Mutating an antibody Fv against a dipeptidylpeptidase IV N-terminal domain-containing protein

The target is a dipeptidylpeptidase IV N-terminal domain-containing protein from the OM182 clade, possibly a single domain of it: MDRWSKKADGSGAAELLLARPGSLVLQTVYSPDGRWMVFRQRPFGSTQYSGDIYALDTSVSDEPIPLLVSEYYYHSIAVSPDGRWLSYVSRESGRDEVFVSPFPNSDAGRWQVSSDGGTEPLWAHSGKELFYRNGADELVAVQLSDSDTFAWDSQDVLFSMSDYRSSSLHQAYAVSPDDQRFVAIKLEAVEDTELILVDNWTELLK

Starting Fv, with heavy (H:) and light (L:) chains each numbered sequentially: VH: EVQLVESGGGLVQPGGSLRLSCAASGFTISKIYMHWVRQAPGKGLEWVARIFEFLDITRYADSVKGRFTISADTSKNTAYLQMNSLRAEDTAVYYCSRGPSGRPTALGVWGQGTLVTVSS VL: DIQMTQSPSSLSASVGDRVTITCRASQDIFGFLAWYQQKPGKAPKLLIYSASILQSGVPSRFSGSRSGTDFTLTISSLQPEDFATYYCQQSYGLHYTFGQGTKVEIK

Computed backbone of the complex, before any changes:
């Protein structure tokens, strides 16, 4: 029995990678059809936060392929709802910016989505929008084009996210299944000892 | 300058052994797929083996599995191909190659090759 | 193993001609396909990777395209230095495989 054939349970594939000497799996996501396991991995004991990105086609192979491997730290990985795109954050331009590449063949293209800072990219469930947090700590909505290549029609600042928790490793907010509401953790201004969950972002637009 | 230099080829009898070396310069081999590809005289290209040292991954063509061993020494920035139980059909020019930076999918840099001749 | 069926095995052409070489994969390889040029006595040279991406330093007269499992290398206007043997190669499977090659000769 091939250990990589644990495809019926993605946890098995992640466990096999964690069992490898000298390596640690930091984050795992799946393609929407469950076929691909996409993960971030680094050596044990490394003081460098090398967030290299790999993918495993669980239907055909026990060998992961490198998607994004370089001297740069990659994080906040996600696969688009239609399975065609990989989003991630990288500092290769001098600060954290949001990038998109084709999936699974990440070599076939690369687009820098943000230009004034970008973190916490999040795909709308419809696949028609991509959200991110810009360098001014504002939520930006990217209106995606309906095309064979990755493109967008516009980017619009929605509102300030300065009152809500952020993360340098993953998205610290979510979007409702109908793509109409955001959920985030509100920070207390004075004591910063109590976190308040925001469950209806439509009131924030008023 | 990114370079690969193969060495260790030569004449050997059937059943013999050789160790090929691929010295890399201008980059570090640890996070790069390193490959051996061979070409028999007058024939096309045949992929032989690959190694991704960072994840301890090795793969071999069926024609050489069990007889050849690919390895890497990152302290010397060198990949190796240990070839045992050599046969006449192993006669070829052996190239080492690497993929593009950070990707396994193509063979972007090639050495000039080293000739292995297996003959009685 | 994934078979790469390359055609034609050889062709004759003149300088300035448009040349098209094809490869068909025996299964889906998700665009993990490369094209190489090899001149006699020399190592292969990468032209195209990921089916359609031009390698740095390769002239723009070379292009690659994909339709499903069918892949095409096009030389839009053949130059004297383009007379060589061309190979396709898939890198999706566990065992990488090459097409049998296409020799492009002067007419």
């Amino acid at each position: 029995m091939d250990r990589w054939s644990k495809k019926a349970d993605g946890s098995g594939a992640a466990e096999l990678l964690l069992a490898r000497p000298g390596s640690l799996v930091l984050q795992t996501v799946y393609s929407p059809d469950g076929r691909w396991m996409v993960f971030r991995q680094r050596p044990f004991g490394s003081t460098q936060y090398s967030g290299d990105i790999y993918a495993l086609d669980t239907s055909v192979s026990d060998e992961p392929i490198p998607l994004l491997v370089s001297e740069y730290y990659y994080h906040s990985i996600a696969v688009s709802p239609d399975g065609r795109w990989l989003s991630y954050v990288s500092r290769e331009s001098g600060r954290d910016e949001v990038f998109v590449s084709p999936f699974p063949n990440s070599d076939a293209g690369r687009w820098q989505v943000s230009s004034d800072g970008g973190t916490e990219p999040l795909w709308a469930h419809s696949g028609k929008e991509l959200f991110y947090r810009n360098g001014a700590d504002e939520l930006v909505a990217v209106q995606l084009s309906d095309s064979d290549t990755f493109a967008w029609d516009s980017q619009d600042v929605l509102f300030s996210m300065s009152d809500y928790r952020s993360s340098s490793l993953h998205q610290a907010y979510a979007v409702s299944p109908d793509d109409q509401r955001f959920v985030a953790i509100k920070l207390e201004a004075v004591e910063d000892t109590e976190l308040i969950l925001v469950d209806n972002w439509t009131e924030l637009l008023k | 300058e990114v370079q690969l230099v193969e060495s260790g080829g030569g004449l050997v009898q059937p059943g013999g052994s050789l160790r090929l070396s691929c010295a890399a310069s201008g980059f570090t081999i640890s996070k790069i797929y390193m490959h051996w590809v061979r070409q028999a005289p007058g024939k096309g290209l045949e992929w032989v083996a690959r190694i991704f040292e960072f994840l301890d991954i090795t793969r071999y063509a069926d024609s050489v599995k069990g007889r050849f061993t690919i390895s890497a020494d990152t302290s010397k920035n060198t990949a190796y191909l240990q070839m045992n139980s050599l046969r006449a059909e192993d006669t070829a020019v052996y190239y080492c190659s690497r993929g593009p930076s950070g990707r396994p999918t193509a063979l972007g840099v090639w050495g000039q090759g080293t000739l292995v001749t297996v003959s009685s | 193993d994934i078979q790469m069926t390359q055609s034609p095995s050889s062709l004759s052409a003149s300088v300035g001609d448009r040349v098209t070489i094809t490869c068909r994969a025996s299964q889906d390889i998700f665009g993990f396909l490369a094209w190489y040029q090899q001149k006699p006595g020399k190592a292969p040279k990468l032209l195209i990777y990921s089916a359609s991406i031009l390698q740095s330093g390769v002239p723009s007269r070379f292009s690659g395209s994909r339709s499903g499992t069918d892949f095409t290398l096009t030389i839009s206007s053949l130059q004297p230095e383009d007379f060589a043997t061309y190979y396709c190669q898939q890198s999706y499977g566990l065992h990488y495989t090459f097409g049998q090659g296409t020799k492009v000769e002067i007419k």

All structures and binding effects here are predicted by computation, and none is measured in a laboratory.

1. Q: What does H:p.Arg103Leu/L:p.Phe32Thr do to predicted binding? A: It weakens it greatly. In the starting design, H:Arg103 in CDR-H3 forms a salt bridge with target Asp107, and L:Phe32 in CDR-L1 lies against target Ile65, Pro104 and Asn105. Leucine has no charge and threonine covers less surface, so either loss could matter. The mutant has no reliable pose to inspect, and the start remains the working design.

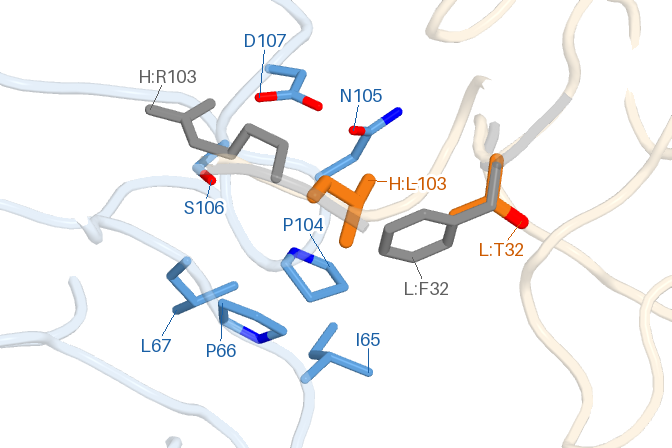
H:p.Arg103Leu/L:p.Phe32Thr is overlaid on the earlier pose near target Ile65, Pro104 and Asp107, with old side chains gray, new ones orange and target residues blue. The close-ups each come from a single predicted structure, whose polar contacts are dashed; only those that persist from model to model count as bonds in the text.

2. Q: Good or bad for predicted binding: L:p.Ser50His/L:p.Tyr92Gln? A: Very bad. L:Ser50 in CDR-L2 hydrogen-bonds to target Asn105, where histidine may be too bulky. L:Tyr92 in CDR-L3 hydrogen-bonds to target Arg35 and Asp57 while resting on Trp36 and Val60. Glutamine can offer hydrogen bonds but no ring, though without a credible pose these explanations stay tentative.

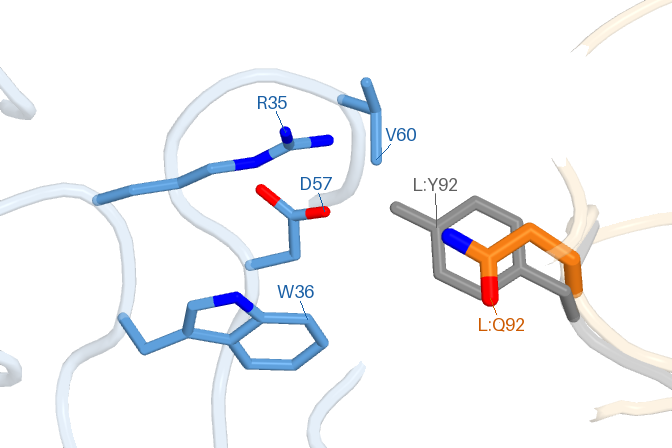
L:p.Tyr92Gln is overlaid on the earlier pose beside target Arg35, Trp36, Asp57 and Val60.

3. Q: Which way does predicted affinity move with H:p.Phe52Tyr/H:p.Pro104Arg? A: Upward. H:Phe52 in CDR-H2 only grazes target Tyr54, whereas tyrosine hydrogen-bonds to it and packs against both it and Pro66. In CDR-H3, H:Arg104 trades proline's contact with target Pro66 for one with Ile65, and H:Thr105 gains packing on Asp107. The added hydroxyl plausibly helps anchor the ring, but the mutations share the credit. Both enter the working design.

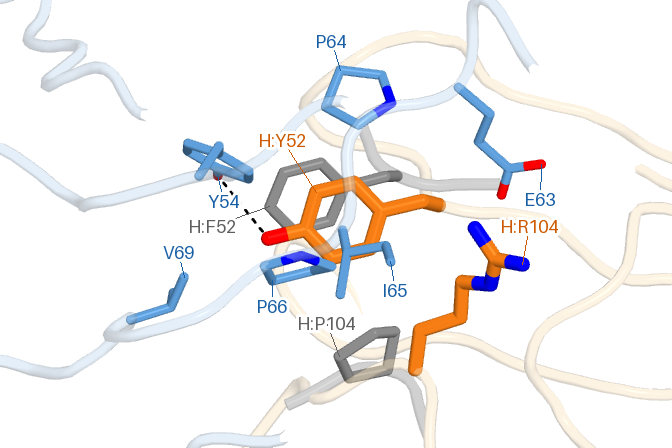
H:p.Phe52Tyr/H:p.Pro104Arg is shown with target Tyr54, Ile65 and Pro66.

4. Q: Can H:p.Tyr52Arg/H:p.Arg103Phe/L:p.Ser50Ile out-bind the working design in the prediction? A: No, it falls far short, and no dependable pose emerges. The mutations remove the H:Tyr52 ring from target Tyr54 and Pro66, the H:Arg103 charge from beside Asp107, and the L:Ser50 hydroxyl that bonds to Asn105. Any of these could be responsible.

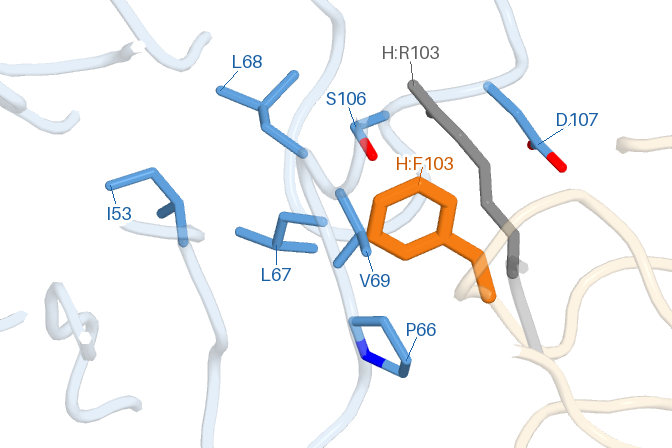
H:p.Arg103Phe is overlaid on the earlier pose near target Leu68, Ser106 and Asp107.

5. Q: Does predicted binding rise after H:p.Phe54Tyr/H:p.Ile57Phe? A: Yes, it rises. Both sit in CDR-H2. H:Phe54 hardly reaches target Tyr54, while its replacement settles against Gln41, as neighbouring H:Leu55 now does too. H:Ile57 touches only target Glu63, but phenylalanine spans Arg20, Glu63 and Pro64. Broader coverage probably outweighs the loss of H:Thr105 packing on target Asp107. Both mutations are carried forward.

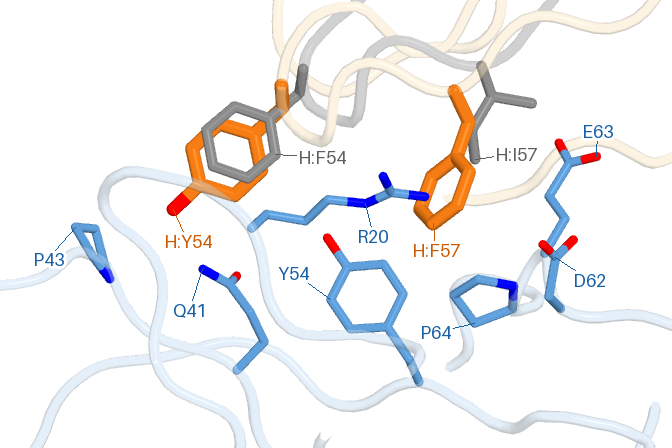
H:p.Phe54Tyr/H:p.Ile57Phe is shown with target Arg20, Gln41, Glu63 and Pro64.

6. Q: Suppose H:p.Gly102Arg/H:p.Arg103Ile/L:p.Gln55Glu were present. Would the model make this a poorer binder? A: No, about as good as before. H:Arg102 reaches target Val69, where glycine only skims Pro66. H:Ile103 gives up the salt bridge to target Asp107 but packs against it and Leu68. Position L:55 makes no lasting contact either way. The salt bridge thus looks dispensable here, perhaps offset by new packing. The working design is unchanged.

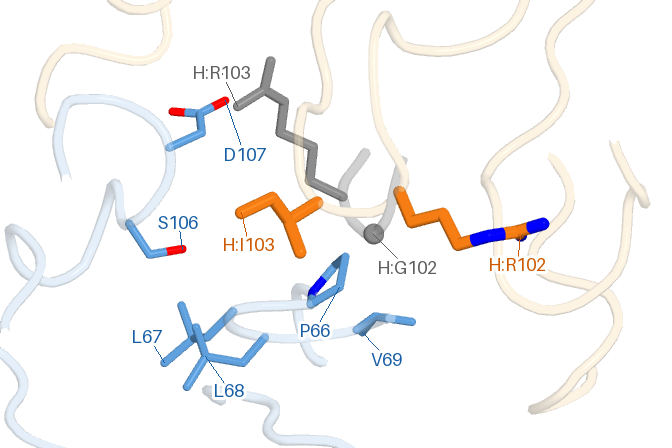
H:p.Gly102Arg/H:p.Arg103Ile is shown with target Leu68, Val69 and Asp107.

7. Q: What does H:p.Phe57Ile/H:p.Thr105Trp/L:p.Leu94Thr do to modelled binding? A: It weakens it. H:Ile57 keeps target Glu63 but loses Arg20 and Pro64, and L:Thr94 in CDR-L3 loosens leucine's contact with Ser61. H:Tyr52 also leaves target Pro66, and H:Leu55 leaves Gln41. H:Trp105 finds target Ile65, where threonine only brushes Asp107, but that apparently cannot repay the scattered losses.

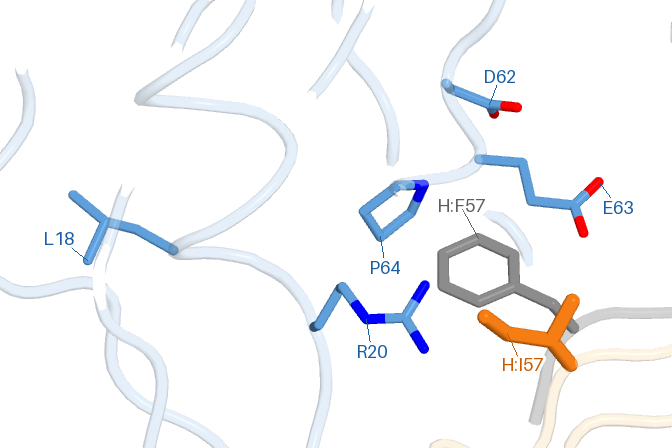
H:p.Phe57Ile is shown with target Arg20, Glu63 and Pro64.

8. Q: Good or bad for expected binding: H:p.Tyr54Trp/L:p.Phe32Gly? A: Very bad, with no convincing pose. Tryptophan may crowd the place where H:Tyr54 meets target Gln41. Glycine strips away the whole L:Phe32 side chain that covers target Ile65, Pro104 and Asn105, echoing the loss of this ring in mutant 1.

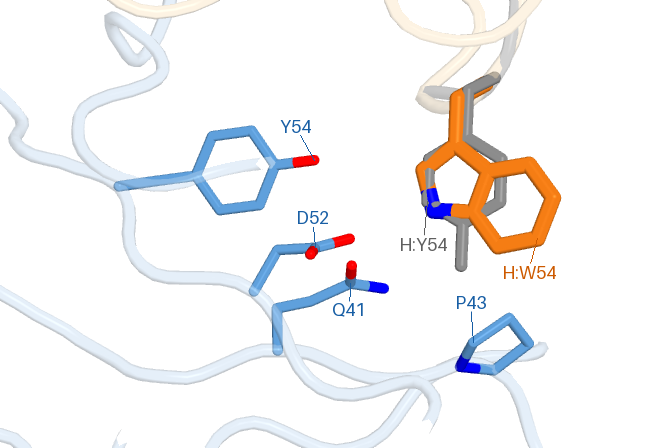
H:p.Tyr54Trp is shown with target Gln41, Pro43, Asp52 and Tyr54.

9. Q: Which way does computed affinity move with H:p.Phe57Leu/H:p.Arg59Val/L:p.Tyr49His? A: Sharply downward. H:Arg59 in CDR-H2 forms salt bridges with target Asp62 and Glu63, which valine cannot do, and leucine offers less surface than H:Phe57. The framework residue L:Tyr49 has only a glancing contact with target Asp107. Losing the charge pairs is a plausible cause, but the pose is too uncertain to confirm it.

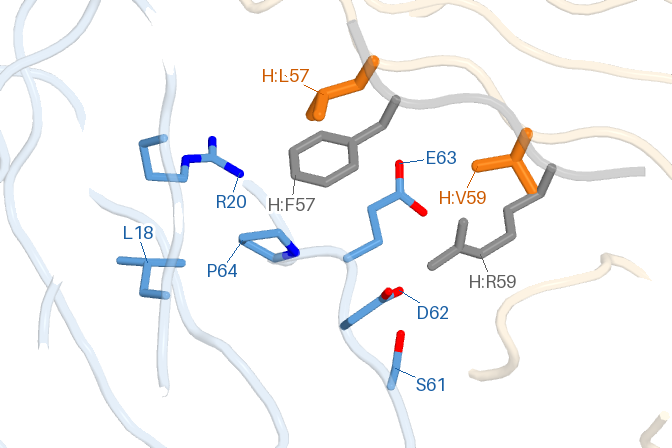
H:p.Phe57Leu/H:p.Arg59Val is shown with target Arg20, Asp62, Glu63 and Pro64.

10. Q: Is H:p.Tyr52His/H:p.Phe57Ile predicted to out-bind the working design? A: No, it falls far short. H:His52 holds no stable contact, giving up tyrosine's hydrogen bond and packing at target Tyr54 and its packing at Pro66. H:Ile57 again touches only target Glu63, and H:Leu55 loses Gln41. H:Tyr54 gains target Pro43 and L:Tyr92 gains Ile65, but H:Arg103 comes near Arg110, a likely repulsion. CDR-H2 seems to need the reach of its larger rings.

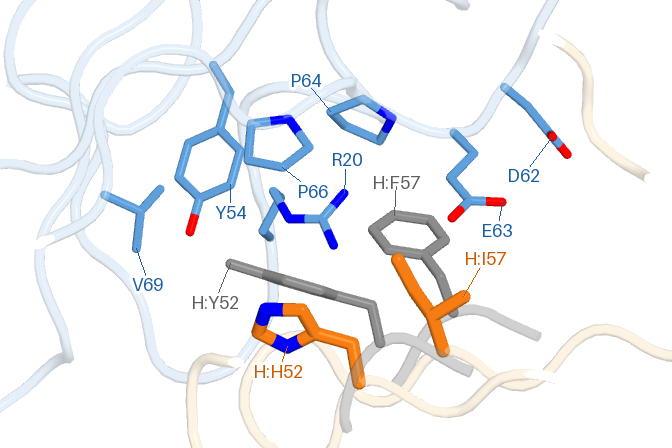
H:p.Tyr52His/H:p.Phe57Ile is shown with target Tyr54, Glu63, Pro64 and Pro66.

11. Q: Does modelled binding rise after H:p.Tyr33Phe/L:p.Ile53Phe/L:p.Leu94Gly? A: No, it falls steeply. Without its hydroxyl, position H:33 in CDR-H1 loses its hydrogen bond and packing with target Glu63, keeping only Pro66. L:Phe53 meets target Ala108 as isoleucine does, while L:Gly94 loses Ser61. The pose shifts: H:Tyr52 slides from target Tyr54 and Pro66 to Val69, which H:Lys31 leaves, and H:Arg103 approaches the like charge of Arg110. The hydroxyl may help hold the Fv in register, though it is not tested alone.

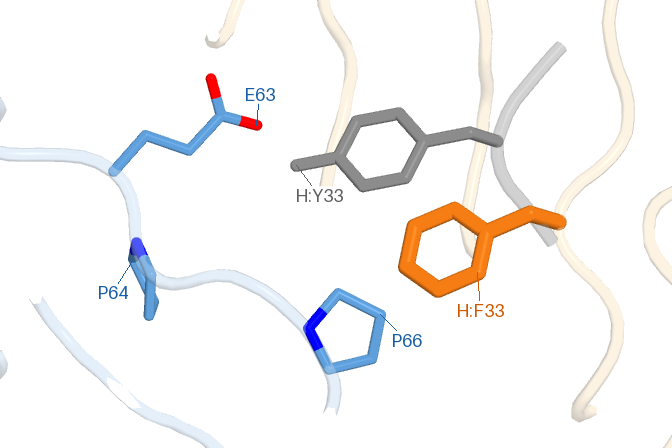
H:p.Tyr33Phe is shown with target Glu63, Pro64 and Pro66.

12. Q: Suppose H:p.Tyr52His/H:p.Leu55Pro/H:p.Gly102Asp were present. Would we expect a poorer binder? A: Yes, a much poorer one, with no trustworthy pose. H:Tyr52 and H:Leu55 both press on target Tyr54, so this patch is disturbed twice, and proline may also distort CDR-H2. Aspartate adds negative charge near an already acidic surface, where H:Gly102 lightly touches target Pro66.

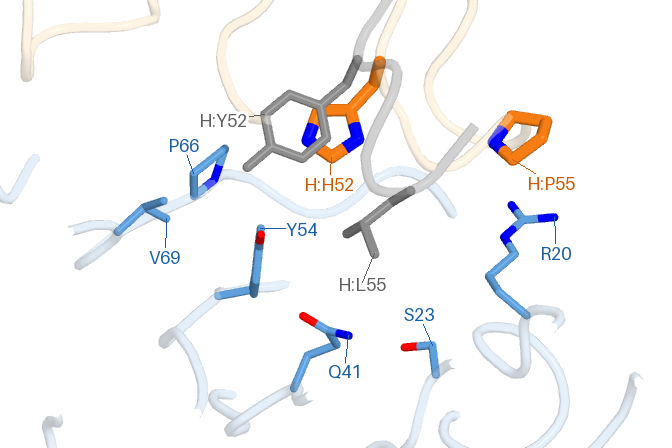
H:p.Tyr52His/H:p.Leu55Pro is overlaid on the earlier pose near target Gln41, Tyr54 and Pro66.

13. Q: What does H:p.Ser101Gly/H:p.Gly102Arg/L:p.Gln55Glu do to predicted binding? A: It strengthens it. The contacts do not explain why: positions H:101 and L:55 have no persistent target partner before or after, and H:Arg102 merely brushes target Val69 and Asp107. Mutant 6 shares two of these mutations and only ties, so the difference lies in gaining H:Gly101, keeping H:Arg103, or both. Glycine might let CDR-H3 settle differently. All three mutations join the working design.

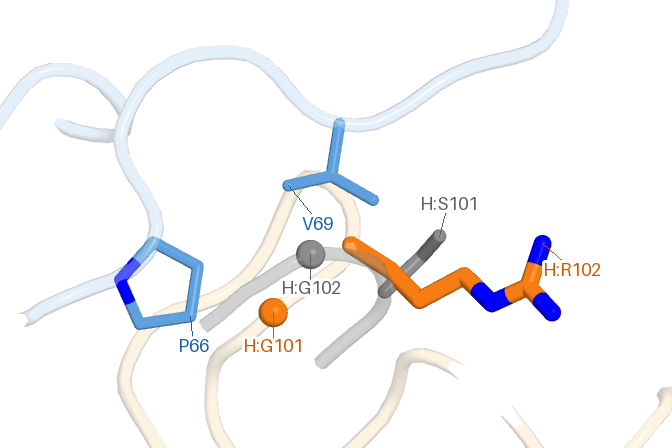
H:p.Ser101Gly/H:p.Gly102Arg is shown with target Pro66 and Val69.

14. Q: Good or bad for computed binding: H:p.Tyr52Phe/L:p.Phe32Ile? A: Very bad. H:Phe52 lacks the hydrogen bond to target Tyr54 and loses firm packing there and on Pro66. L:Ile32 keeps target Asn105 but lets go of Ile65 and Pro104. H:Tyr54 and H:Leu55 both lose target Gln41. Gains elsewhere, including a salt bridge from H:Arg102 to target Glu71, do not compensate, which suggests that well-seated rings matter more here than an extra charge pair.

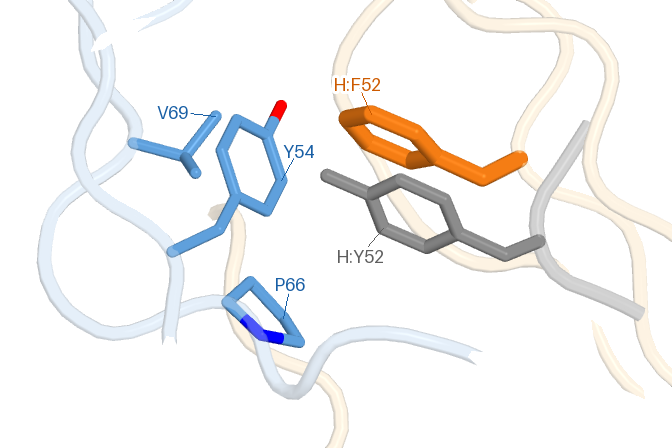
H:p.Tyr52Phe is shown with target Tyr54, Pro66 and Val69.

15. Q: Which way does expected affinity move with H:p.Phe57Arg/H:p.Arg102Tyr/L:p.Ile53Arg? A: Downward. H:Arg57 keeps target Glu63, reaches Leu18 and hydrogen-bonds to the Asp62 backbone, but abandons Pro64. H:Tyr102 rests on target Val69, and L:Arg53 still meets Ala108. Meanwhile H:Tyr54 loses the hydrogen bond it makes to target Gln41 in the working design. A flat ring may suit Pro64 better than a flexible, charged chain does.

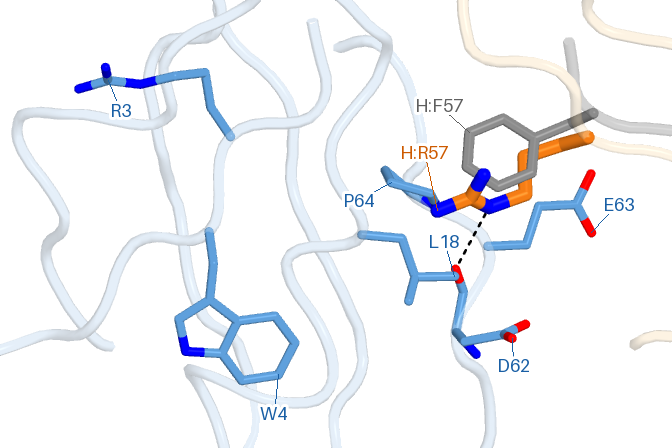
H:p.Phe57Arg is shown with target Leu18, Asp62, Glu63 and Pro64.

16. Q: Can H:p.Arg102Leu/L:p.Phe30Met out-bind the working design in the model? A: No, it roughly ties. In CDR-L1, L:Met30 retains target Pro104 but loses phenylalanine's contacts with Arg35 and Trp36. H:Leu102 sits more firmly on target Val69 than arginine does, and H:Tyr33 gains packing on Glu63. The changes may cancel, or both positions may be tolerant. Neither mutation is kept.

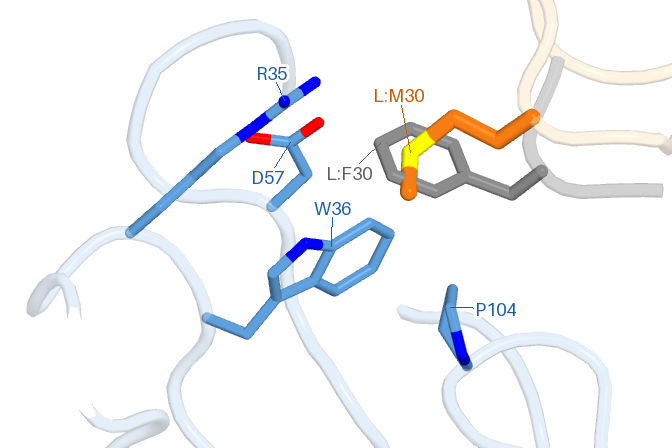
L:p.Phe30Met is shown with target Arg35, Trp36 and Pro104.

17. Q: Does predicted binding rise after H:p.Arg104Leu/L:p.Phe32Tyr/L:p.Tyr49Phe? A: No, it falls. H:Leu104 packs against target Pro66 and Val69, but the backbone hydrogen bond from H:Arg104 to Asp107 disappears. L:Tyr32 gains a hydrogen bond to the backbone of target Pro104 while losing Ile65. Position L:49 stays marginal, and H:Tyr54 loses its hydrogen bond to target Gln41. The new contacts seem to be worth less than those they displace.

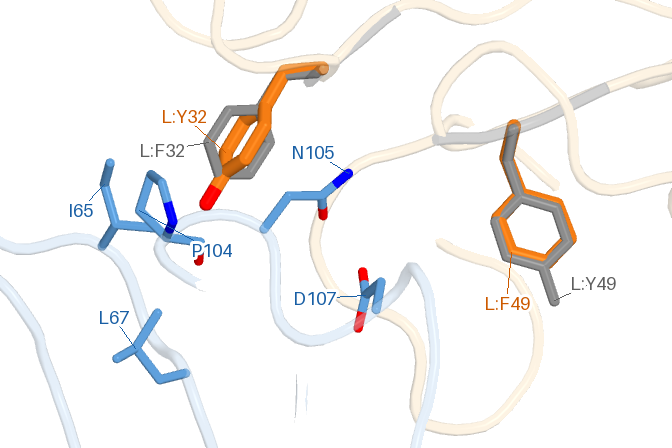
L:p.Phe32Tyr/L:p.Tyr49Phe is shown with target Ile65, Pro104, Asn105 and Asp107.

The best design overall is mutant 13, which carries H:p.Phe52Tyr/H:p.Phe54Tyr/H:p.Ile57Phe/H:p.Ser101Gly/H:p.Gly102Arg/H:p.Pro104Arg/L:p.Gln55Glu. It is predicted to bind far better than the start, with moderate confidence in the modelled interface.

Final sequence: VH: EVQLVESGGGLVQPGGSLRLSCAASGFTISKIYMHWVRQAPGKGLEWVARIYEYLDFTRYADSVKGRFTISADTSKNTAYLQMNSLRAEDTAVYYCSRGPGRRRTALGVWGQGTLVTVSS VL: DIQMTQSPSSLSASVGDRVTITCRASQDIFGFLAWYQQKPGKAPKLLIYSASILESGVPSRFSGSRSGTDFTLTISSLQPEDFATYYCQQSYGLHYTFGQGTKVEIK

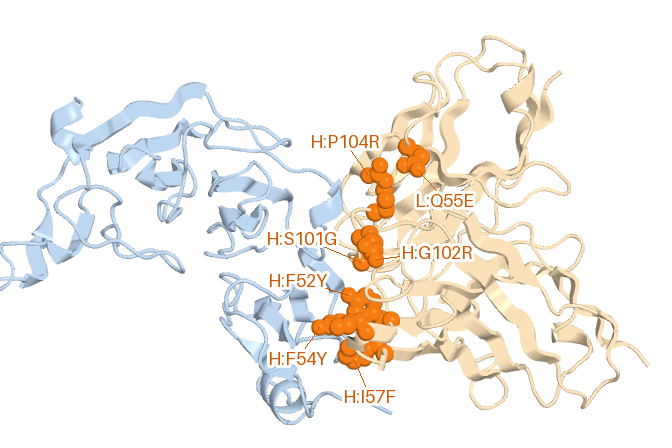
The final complex has the target in pale blue, the binder in pale orange and the side chains that differ from the start as orange spheres.

What does this target want from a binder? Every mutant combines mutations, so preferences at single positions are inferences. The predictions favor an aromatic CDR-H2: tyrosine at H:52 for target Tyr54 and Pro66, tyrosine at H:54 for Gln41, and phenylalanine at H:57 for Glu63 and Pro64, with H:Leu55 packing alongside. They favor meeting target acids with complementary groups: H:Arg59 at Asp62 and Glu63, H:Arg50 and the H:Tyr33 hydroxyl at Glu63, and H:Lys31 at Asp52. In CDR-H3, the backbone of H:Arg104 and H:Thr105 holds target Asp107, while H:102 and H:103 appear more accommodating.

On the light chain, the predictions favor phenylalanine at L:32 over target Ile65, Pro104 and Asn105, a small polar serine at L:50 for Asn105, and tyrosine at L:92 for Trp36 and Asp57. They disfavor shrinking the rings at H:52, H:57 and L:32, removing the hydroxyls at H:33 and H:52, neutralizing H:59, and trading established contacts for a new salt bridge or hydrogen bond elsewhere.